The binder covers a patch of a nucleotidyltransferase domain-containing protein where loops run alongside short stretches of helix. Part of this surface is nonpolar, with proline and phenylalanine side chains, and part is a mix of hydroxyl groups, acids and lysines. The binder is a 112-residue nanobody (VHH), numbered sequentially rather than by an antibody scheme.

Target sequence: MRRLLEAVGKEYRLEKAILFGSRARGDHLKHSDVDLLLVSDDFTGIPFPDRPSKLYRYWEGGLPLEMLCYTVSEFGKKKKMIGLVQDAVQEGISLI

Starting nanobody: EVQLVESGGGLVQAGGSLRLSCVASGIDVDDSNIAWYRQPPGNERDWVATIEDDRIIYADSVKGRFTVSRDNAKNTLYLQMNSLEPEDTATYYCWDSLDDIWGQGTLVTVSS

A model of the two together, with the target as the first chain:
């Protein structure tokens, strides 16, 4: 995890990095996905589904990684809506 | 349901101007994050401009030539394109980033 965030942080100015899902709640299985939410205005100009694809090259973990990548404005709006972003804010673990 | 409909495309001479419209339904443009993209023939989509929280951000390639504006009464975004060049030839799309919804696109052809 730290290596991923360090590599991403060299290319993207991260405002937030939040671990969420079962690993943040502590009810995960040994092989459960790693769920990560990233916030940066450097995602501007990248369509939402394309944002995580270039970051996966920095993931050296043996587990599946799921990344949600938002600009600051998108995160601010999505956290007020029922869904994964709101859950991440309420239950997640800040990594930075 | 969210829909975006682009219009205003056409054929224009180099150095000319054109204004595109993106009409939204199912969302309010004043509380949305919407971007303009373009796809030149045979190429990938290129980012053009984004409007979010009353910020307007432009790609370097269009800065100073293109202007985004908003008409909340018509629930419409505009892209004013000035000093057009043949390299601006593309299908132009608006995109709602919060819902990940694209319009159908409008074709702009800039001839020399």
């Amino acid at each position: 995890m730290r290596r991923l965030l360090e590599a991403v942080g060299k290319e993207y100015r991260l405002e937030k990095a939040i671990l969420f899902g079962s690993r943040a709640r502590g009810d995960h299985l040994k092989h459960s996905d790693v769920d990560l939410l990233l916030v940066s205005d450097d995602f501007t100009g990248i369509p939402f589904p394309d944002r995580p694809s270039k970051l996966y090259r920095y993931w050296e973990g043996g587990l599946p990684l799921e990344m949600l990548c938002y600009t600051v404005s998108e995160f601010g709006k999505k956290k007020k809506m029922i869904g994964l972003v709101q859950d991440a804010v309420q239950e997640g673990i800040s990594l930075i | 349901e969210v829909q975006l409909v682009e219009s205003g495309g056409g054929l224009v001479q180099a150095g000319g101007s054109l204004r595109l419209s993106c009409v939204a339904s199912g969302i309010d443009v004043d509380d949305s994050n919407i971007a303009w993209y373009r796809q030149p023939p045979g190429n990938e989509r290129d980012w053009v401009a984004t409007i979010e929280d009353d910020r307007i951000i432009y790609a370097d390639s269009v800065k100073g030539r293109f202007t985004v504006s908003r008409d909340n009464a018509k629930n419409t975004l505009y892209l004013q394109m000035n000093s057009l060049e043949p390299e601006d030839t593309a299908t132009y799309y608006c995109w709602d980033s919060l819902d990940d919804i694209w319009g159908q696109g409008t074709l702009v052809t800039v001839s020399s």

Every structure and outcome here comes from computation, and none from experiment. Each trial mutates the baseline, the best design up to that point.

Trial 1. What does I34L do at a CDR1 position that makes no lasting contact with the target?

Result: Predicted affinity rises, and I34L joins the baseline. The leucine also stays off the target, but binder T50 now rests against target T44. The benefit is probably indirect, perhaps a small change in how the nanobody packs internally.

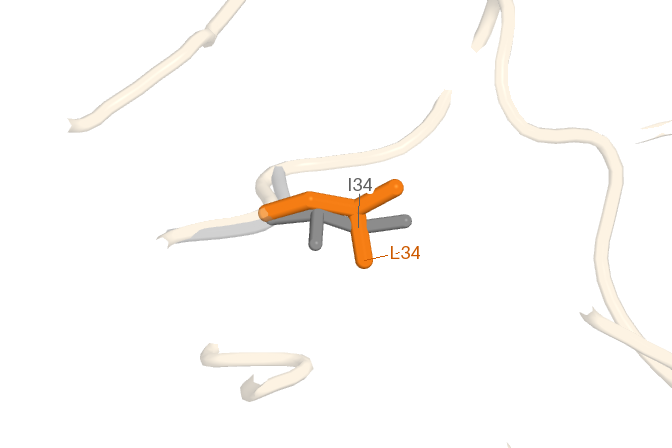
I34L, with no target residue near enough to draw; close-ups show the old side chain in gray, the new one in orange and target residues in blue. Dashes in these pictures mark polar contacts in a single prediction; only those that persist from model to model count as bonds in the text.

Trial 2. Binder D53, in CDR2, hydrogen-bonds to target S73 and forms a salt bridge with K77. How does D53Y fare?

Result: The design ranks far worse and cannot be placed on the target with confidence. Tyrosine removes the charge that paired with K77, and its ring may be too bulky here.

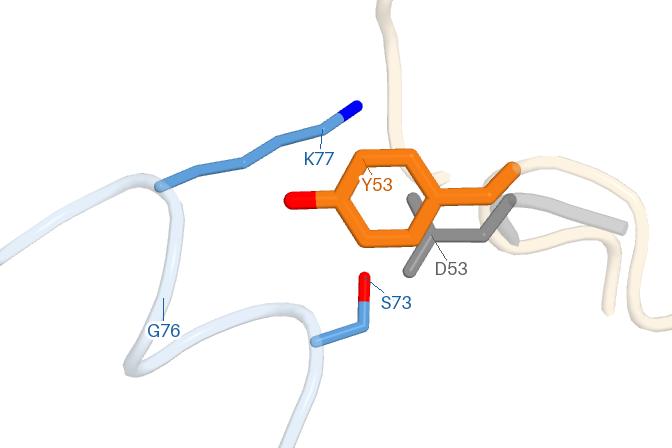
D53Y with target S73, G76 and K77.

Trial 3. Binder I57, in CDR2, only grazes target T44. What follows from I57V?

Result: The variant is predicted to bind better, so the baseline now carries I34L+I57V. Valine makes no persistent target contact, while binder R55 gains packing against T44. The shorter side chain may leave the arginine room to settle.

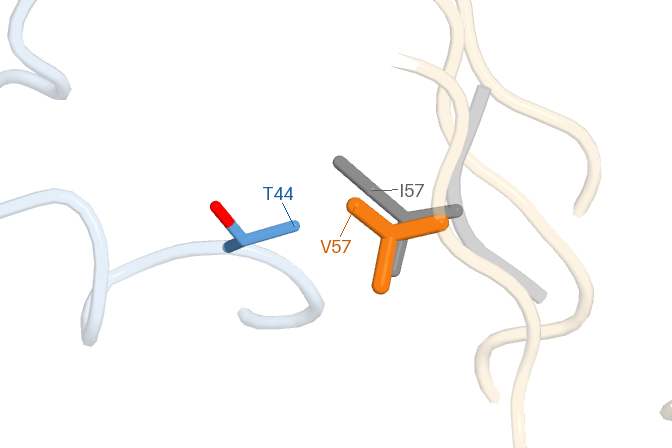
I57V beside target T44.

Trial 4. Binder D100, in CDR3, lightly brushes target P49. What happens when D100K reverses its charge?

Result: Predicted affinity falls, and D100 stays. The lysine lies against target F48, while binder W95 shifts its contact from F48 to P49. The new contact may come at the cost of a better aromatic pairing.

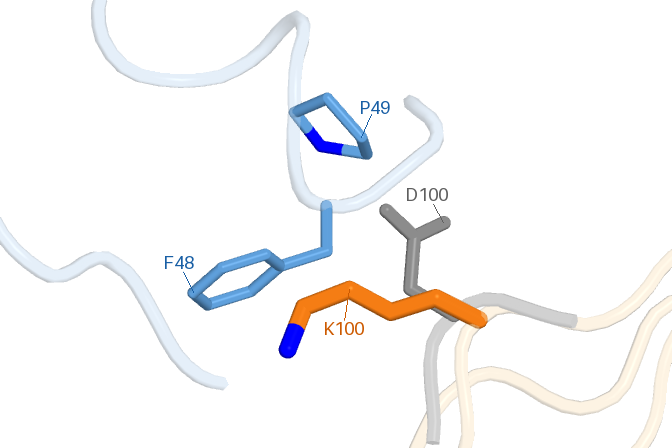
D100K near target F48 and P49.

Trial 5. Binder S32, in CDR1, sits just within reach of target K77. What is the effect of S32E?

Result: It ranks worse and is dropped. The glutamate forms no salt bridge and still only skims K77. Binder D31 gains a backbone hydrogen bond to that lysine, but binder N33 loses its packing against target E74, suggesting that the longer side chain disturbs the loop.

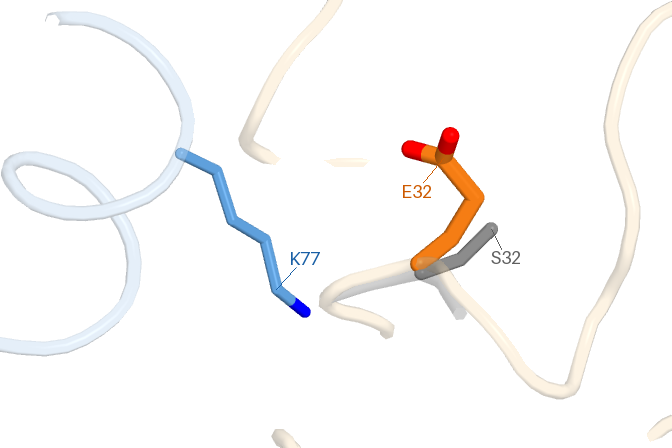
S32E next to target K77.

Trial 6. Binder S97, in CDR3, hydrogen-bonds to target E74. How does the design respond to S97D?

Result: Predicted affinity falls sharply, and no reliable pose emerges. A likely cause is that a hydroxyl able to donate a hydrogen bond to E74 has become a carboxylate that repels it.

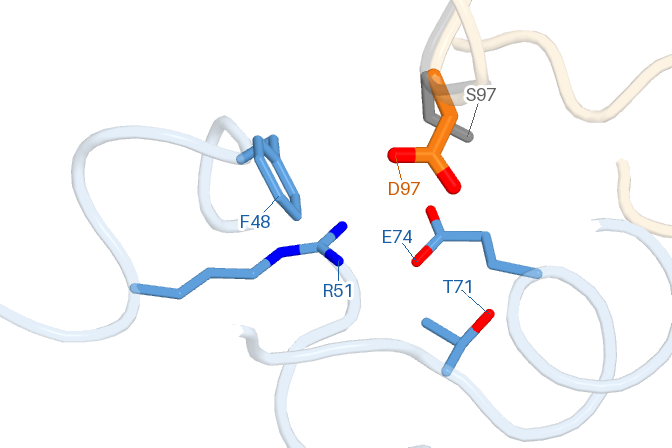
S97D laid onto the baseline's pose, with target F48, R51, T71 and E74.

Trial 7. What about S97P, replacing the same partner of target E74?

Result: This also ranks far worse, with its placement on the target uncertain. Proline has no hydroxyl to offer E74, and its ring may distort the CDR3 backbone.

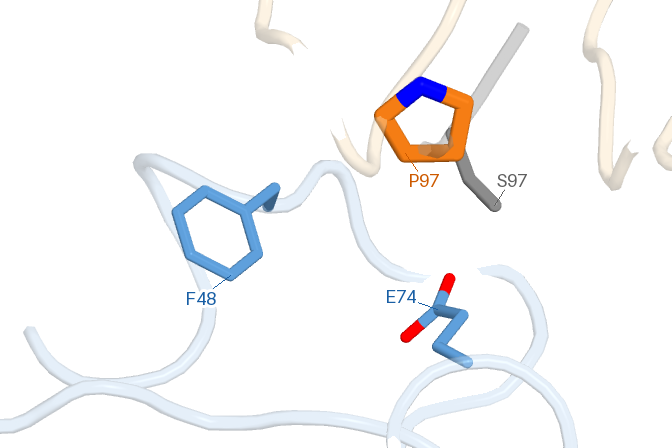
S97P with target F48 and E74.

Trial 8. Binder N33, in CDR1, hydrogen-bonds to target S73 and K77 and nestles against E74 and K77. What does N33D do?

Result: The variant is predicted to bind far worse. Its contacts look attractive: the aspartate keeps the packing, hydrogen-bonds to S73 and the E74 backbone, and forms a salt bridge with K77. However, binder D53 loses its hydrogen bond to S73. Another negative charge among binder E52, binder D53 and target E74 may cost more than the salt bridge returns.

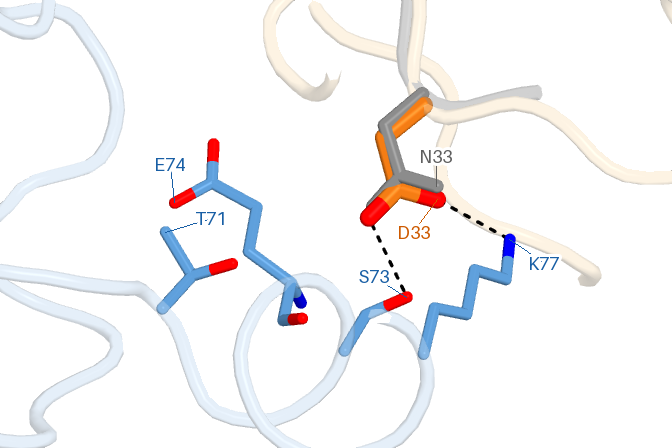
N33D among target T71, S73, E74 and K77.

Trial 9. In the baseline, CDR2 residue R55 lies against target D41 and T44 and hydrogen-bonds to T44. How does R55Y compare?

Result: It ranks far worse. Tyrosine makes no sustained contact with the target, probably because it lacks arginine's flexible reach and its positive charge near D41.

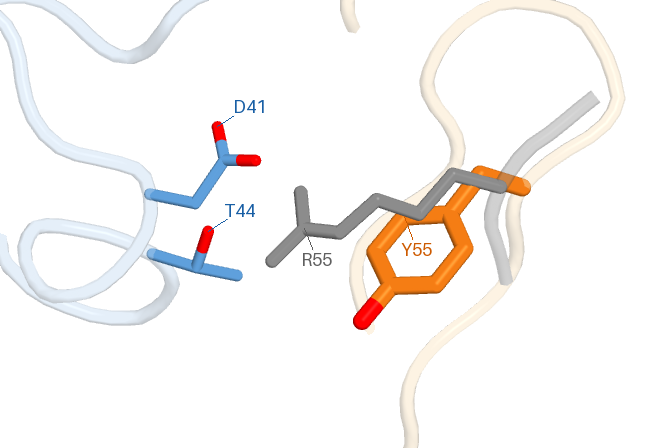
R55Y with target D41 and T44.

Trial 10. S97T adds a methyl group to the binder residue that hydrogen-bonds to target E74. What is the outcome?

Result: Predicted affinity falls steeply. The hydrogen bond survives, and binder V57 now meets target T44. Yet binder N33, W95 and W102 lose their packing against target E74, F48 and P47, respectively. The hydroxyl alone is not enough: the position appears to need serine's small, unbranched shape too.

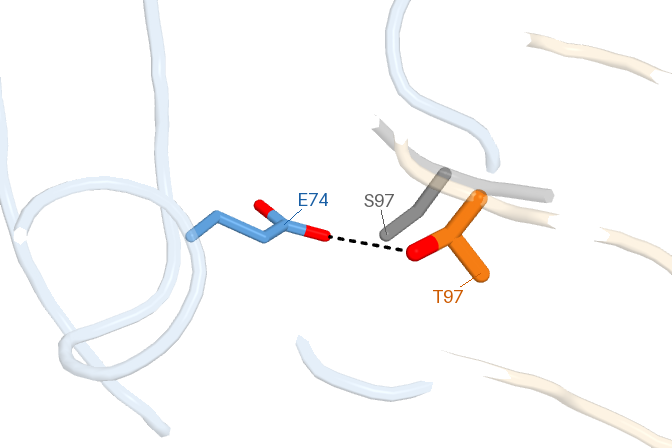
S97T facing target E74.

Trial 11. What does R55M do in place of the arginine that contacts target D41 and T44?

Result: The design is predicted to bind far worse. Methionine does not stay in touch with the target, and binder N33 loses its packing against E74. Since methionine is long and flexible, this points to arginine's charged, hydrogen-bonding tip as what both replacements lack.

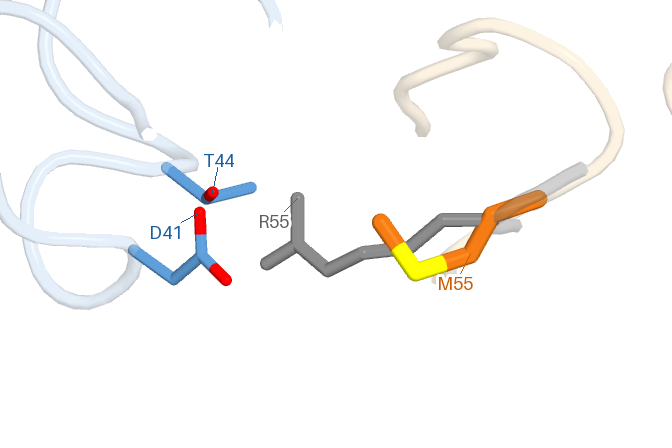
R55M with target D41 and T44.

Trial 12. Binder D53 pairs with target S73 and K77. Where does the neutral, polar D53Q rank?

Result: It ranks worse, though the loss is smaller than with tyrosine. Glutamine only brushes K77, leaving neither the salt bridge nor the hydrogen bond to S73. Binder D31 gains a backbone hydrogen bond to K77, while binder N33 stops packing against it. Both replacements suggest that a short acid suits this spot.

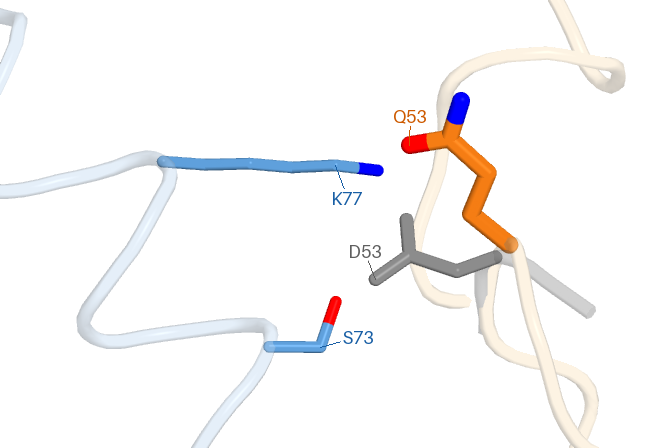
D53Q near target S73 and K77.

Trial 13. In the baseline, CDR1 residue D31 also forms a salt bridge with target K77. What happens with D31N?

Result: Predicted affinity is essentially unchanged, and the baseline keeps D31. Asparagine makes only glancing contact with K77. The lost salt bridge seems to contribute little, perhaps because binder N33 and D53 already engage the lysine.

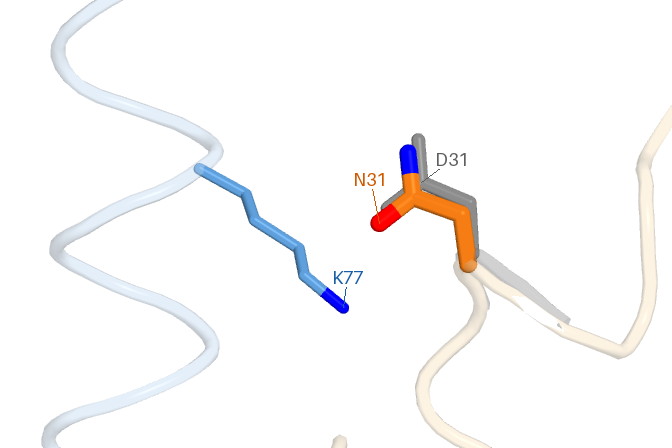
D31N beside target K77.

Trial 14. Binder N33 sits against target S73, E74 and K77. What comes of N33W?

Result: The variant ranks far worse and has no dependable pose. Tryptophan is probably too large for this polar site and cannot reproduce the amide's hydrogen bonds. Together with N33D, this suggests that both size and charge matter.

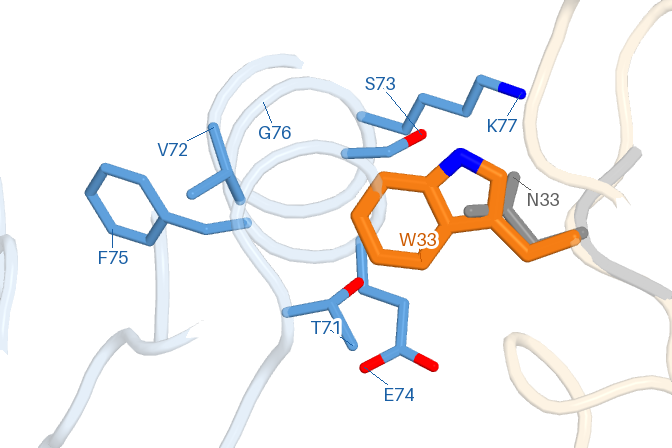
N33W laid onto the baseline's pose, with target residues T71 through K77.

Trial 15. How does S32L fare, putting a nonpolar side chain where the binder's serine grazes target K77?

Result: Predicted affinity falls. Leucine is likewise at the fringe of K77, and binder N33 again loses its packing against target E74. An acid and a hydrophobe have the same effect, so size may matter more than charge here.

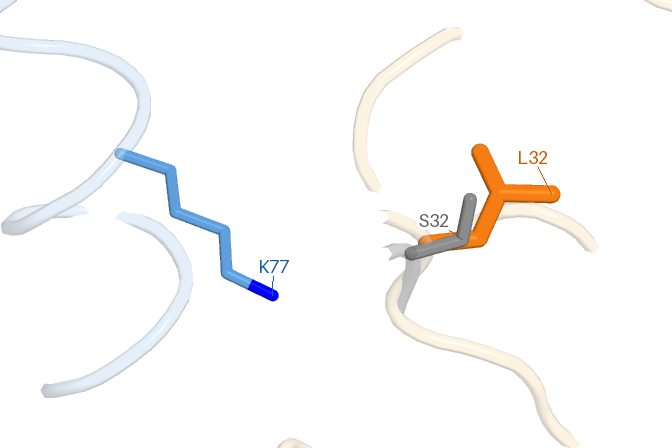
S32L next to target K77.

Trial 16. Binder E52, in CDR2, hydrogen-bonds to target T71 and leans on S73, close to the like charges of D41 and E74. What does E52S do?

Result: It is predicted to bind far worse, and the complex cannot be modelled with confidence. Serine is probably too short to preserve the contacts with T71 and S73, which seem to outweigh any relief from charge repulsion.

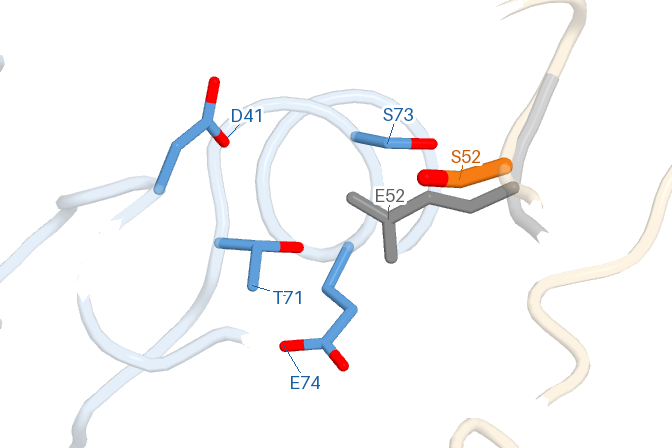
E52S with target D41, T71, S73 and E74.

The best design overall carries I34L+I57V. It ranks far better than the start, and its predicted interface is moderately confident.

Final nanobody: EVQLVESGGGLVQAGGSLRLSCVASGIDVDDSNLAWYRQPPGNERDWVATIEDDRIVYADSVKGRFTVSRDNAKNTLYLQMNSLEPEDTATYYCWDSLDDIWGQGTLVTVSS

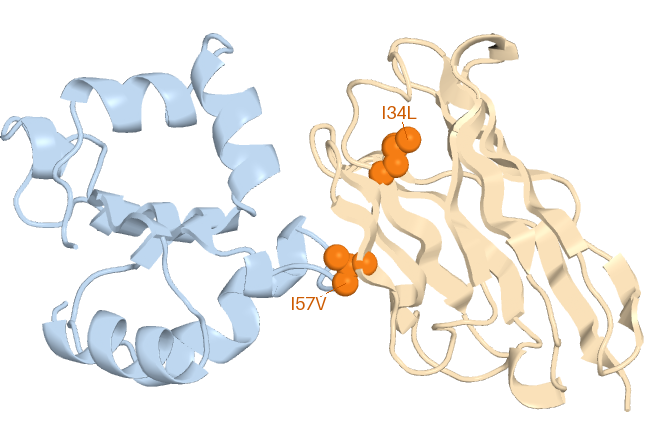
The whole final complex, with the target in pale blue, the binder in pale orange and the side chains that differ from the start as orange spheres.

On this target, the predictions favor a closely fitted polar network around T71, S73, E74 and K77. The binder supplies it with a neutral amide at 33, a long glutamate at 52, a short acid at 53 and a small hydroxyl at 97. Arginine is favored at binder position 55, facing target D41 and T44.

The target's stretch from T44 to F48 is covered by binder aromatics Y37, W47, W95 and W102, with Y37 also hydrogen-bonding to the backbone of G45 and I46. Binder L98 lies across target E74, K77 and K78. These binder positions were not mutated, so their importance is inferred from contacts alone.

The predicted gains come from conservative changes just outside the direct contacts, leucine at binder 34 and valine at 57, each accompanied by another residue's new packing against target T44. Binder position 31 tolerates asparagine. The predictions argue against bulky rings at binder 33, 53 and 55, new acids at 33 and 97, branching or proline at 97, larger side chains at 32, lysine at 100, and removing the charge at 52, 53 or 55.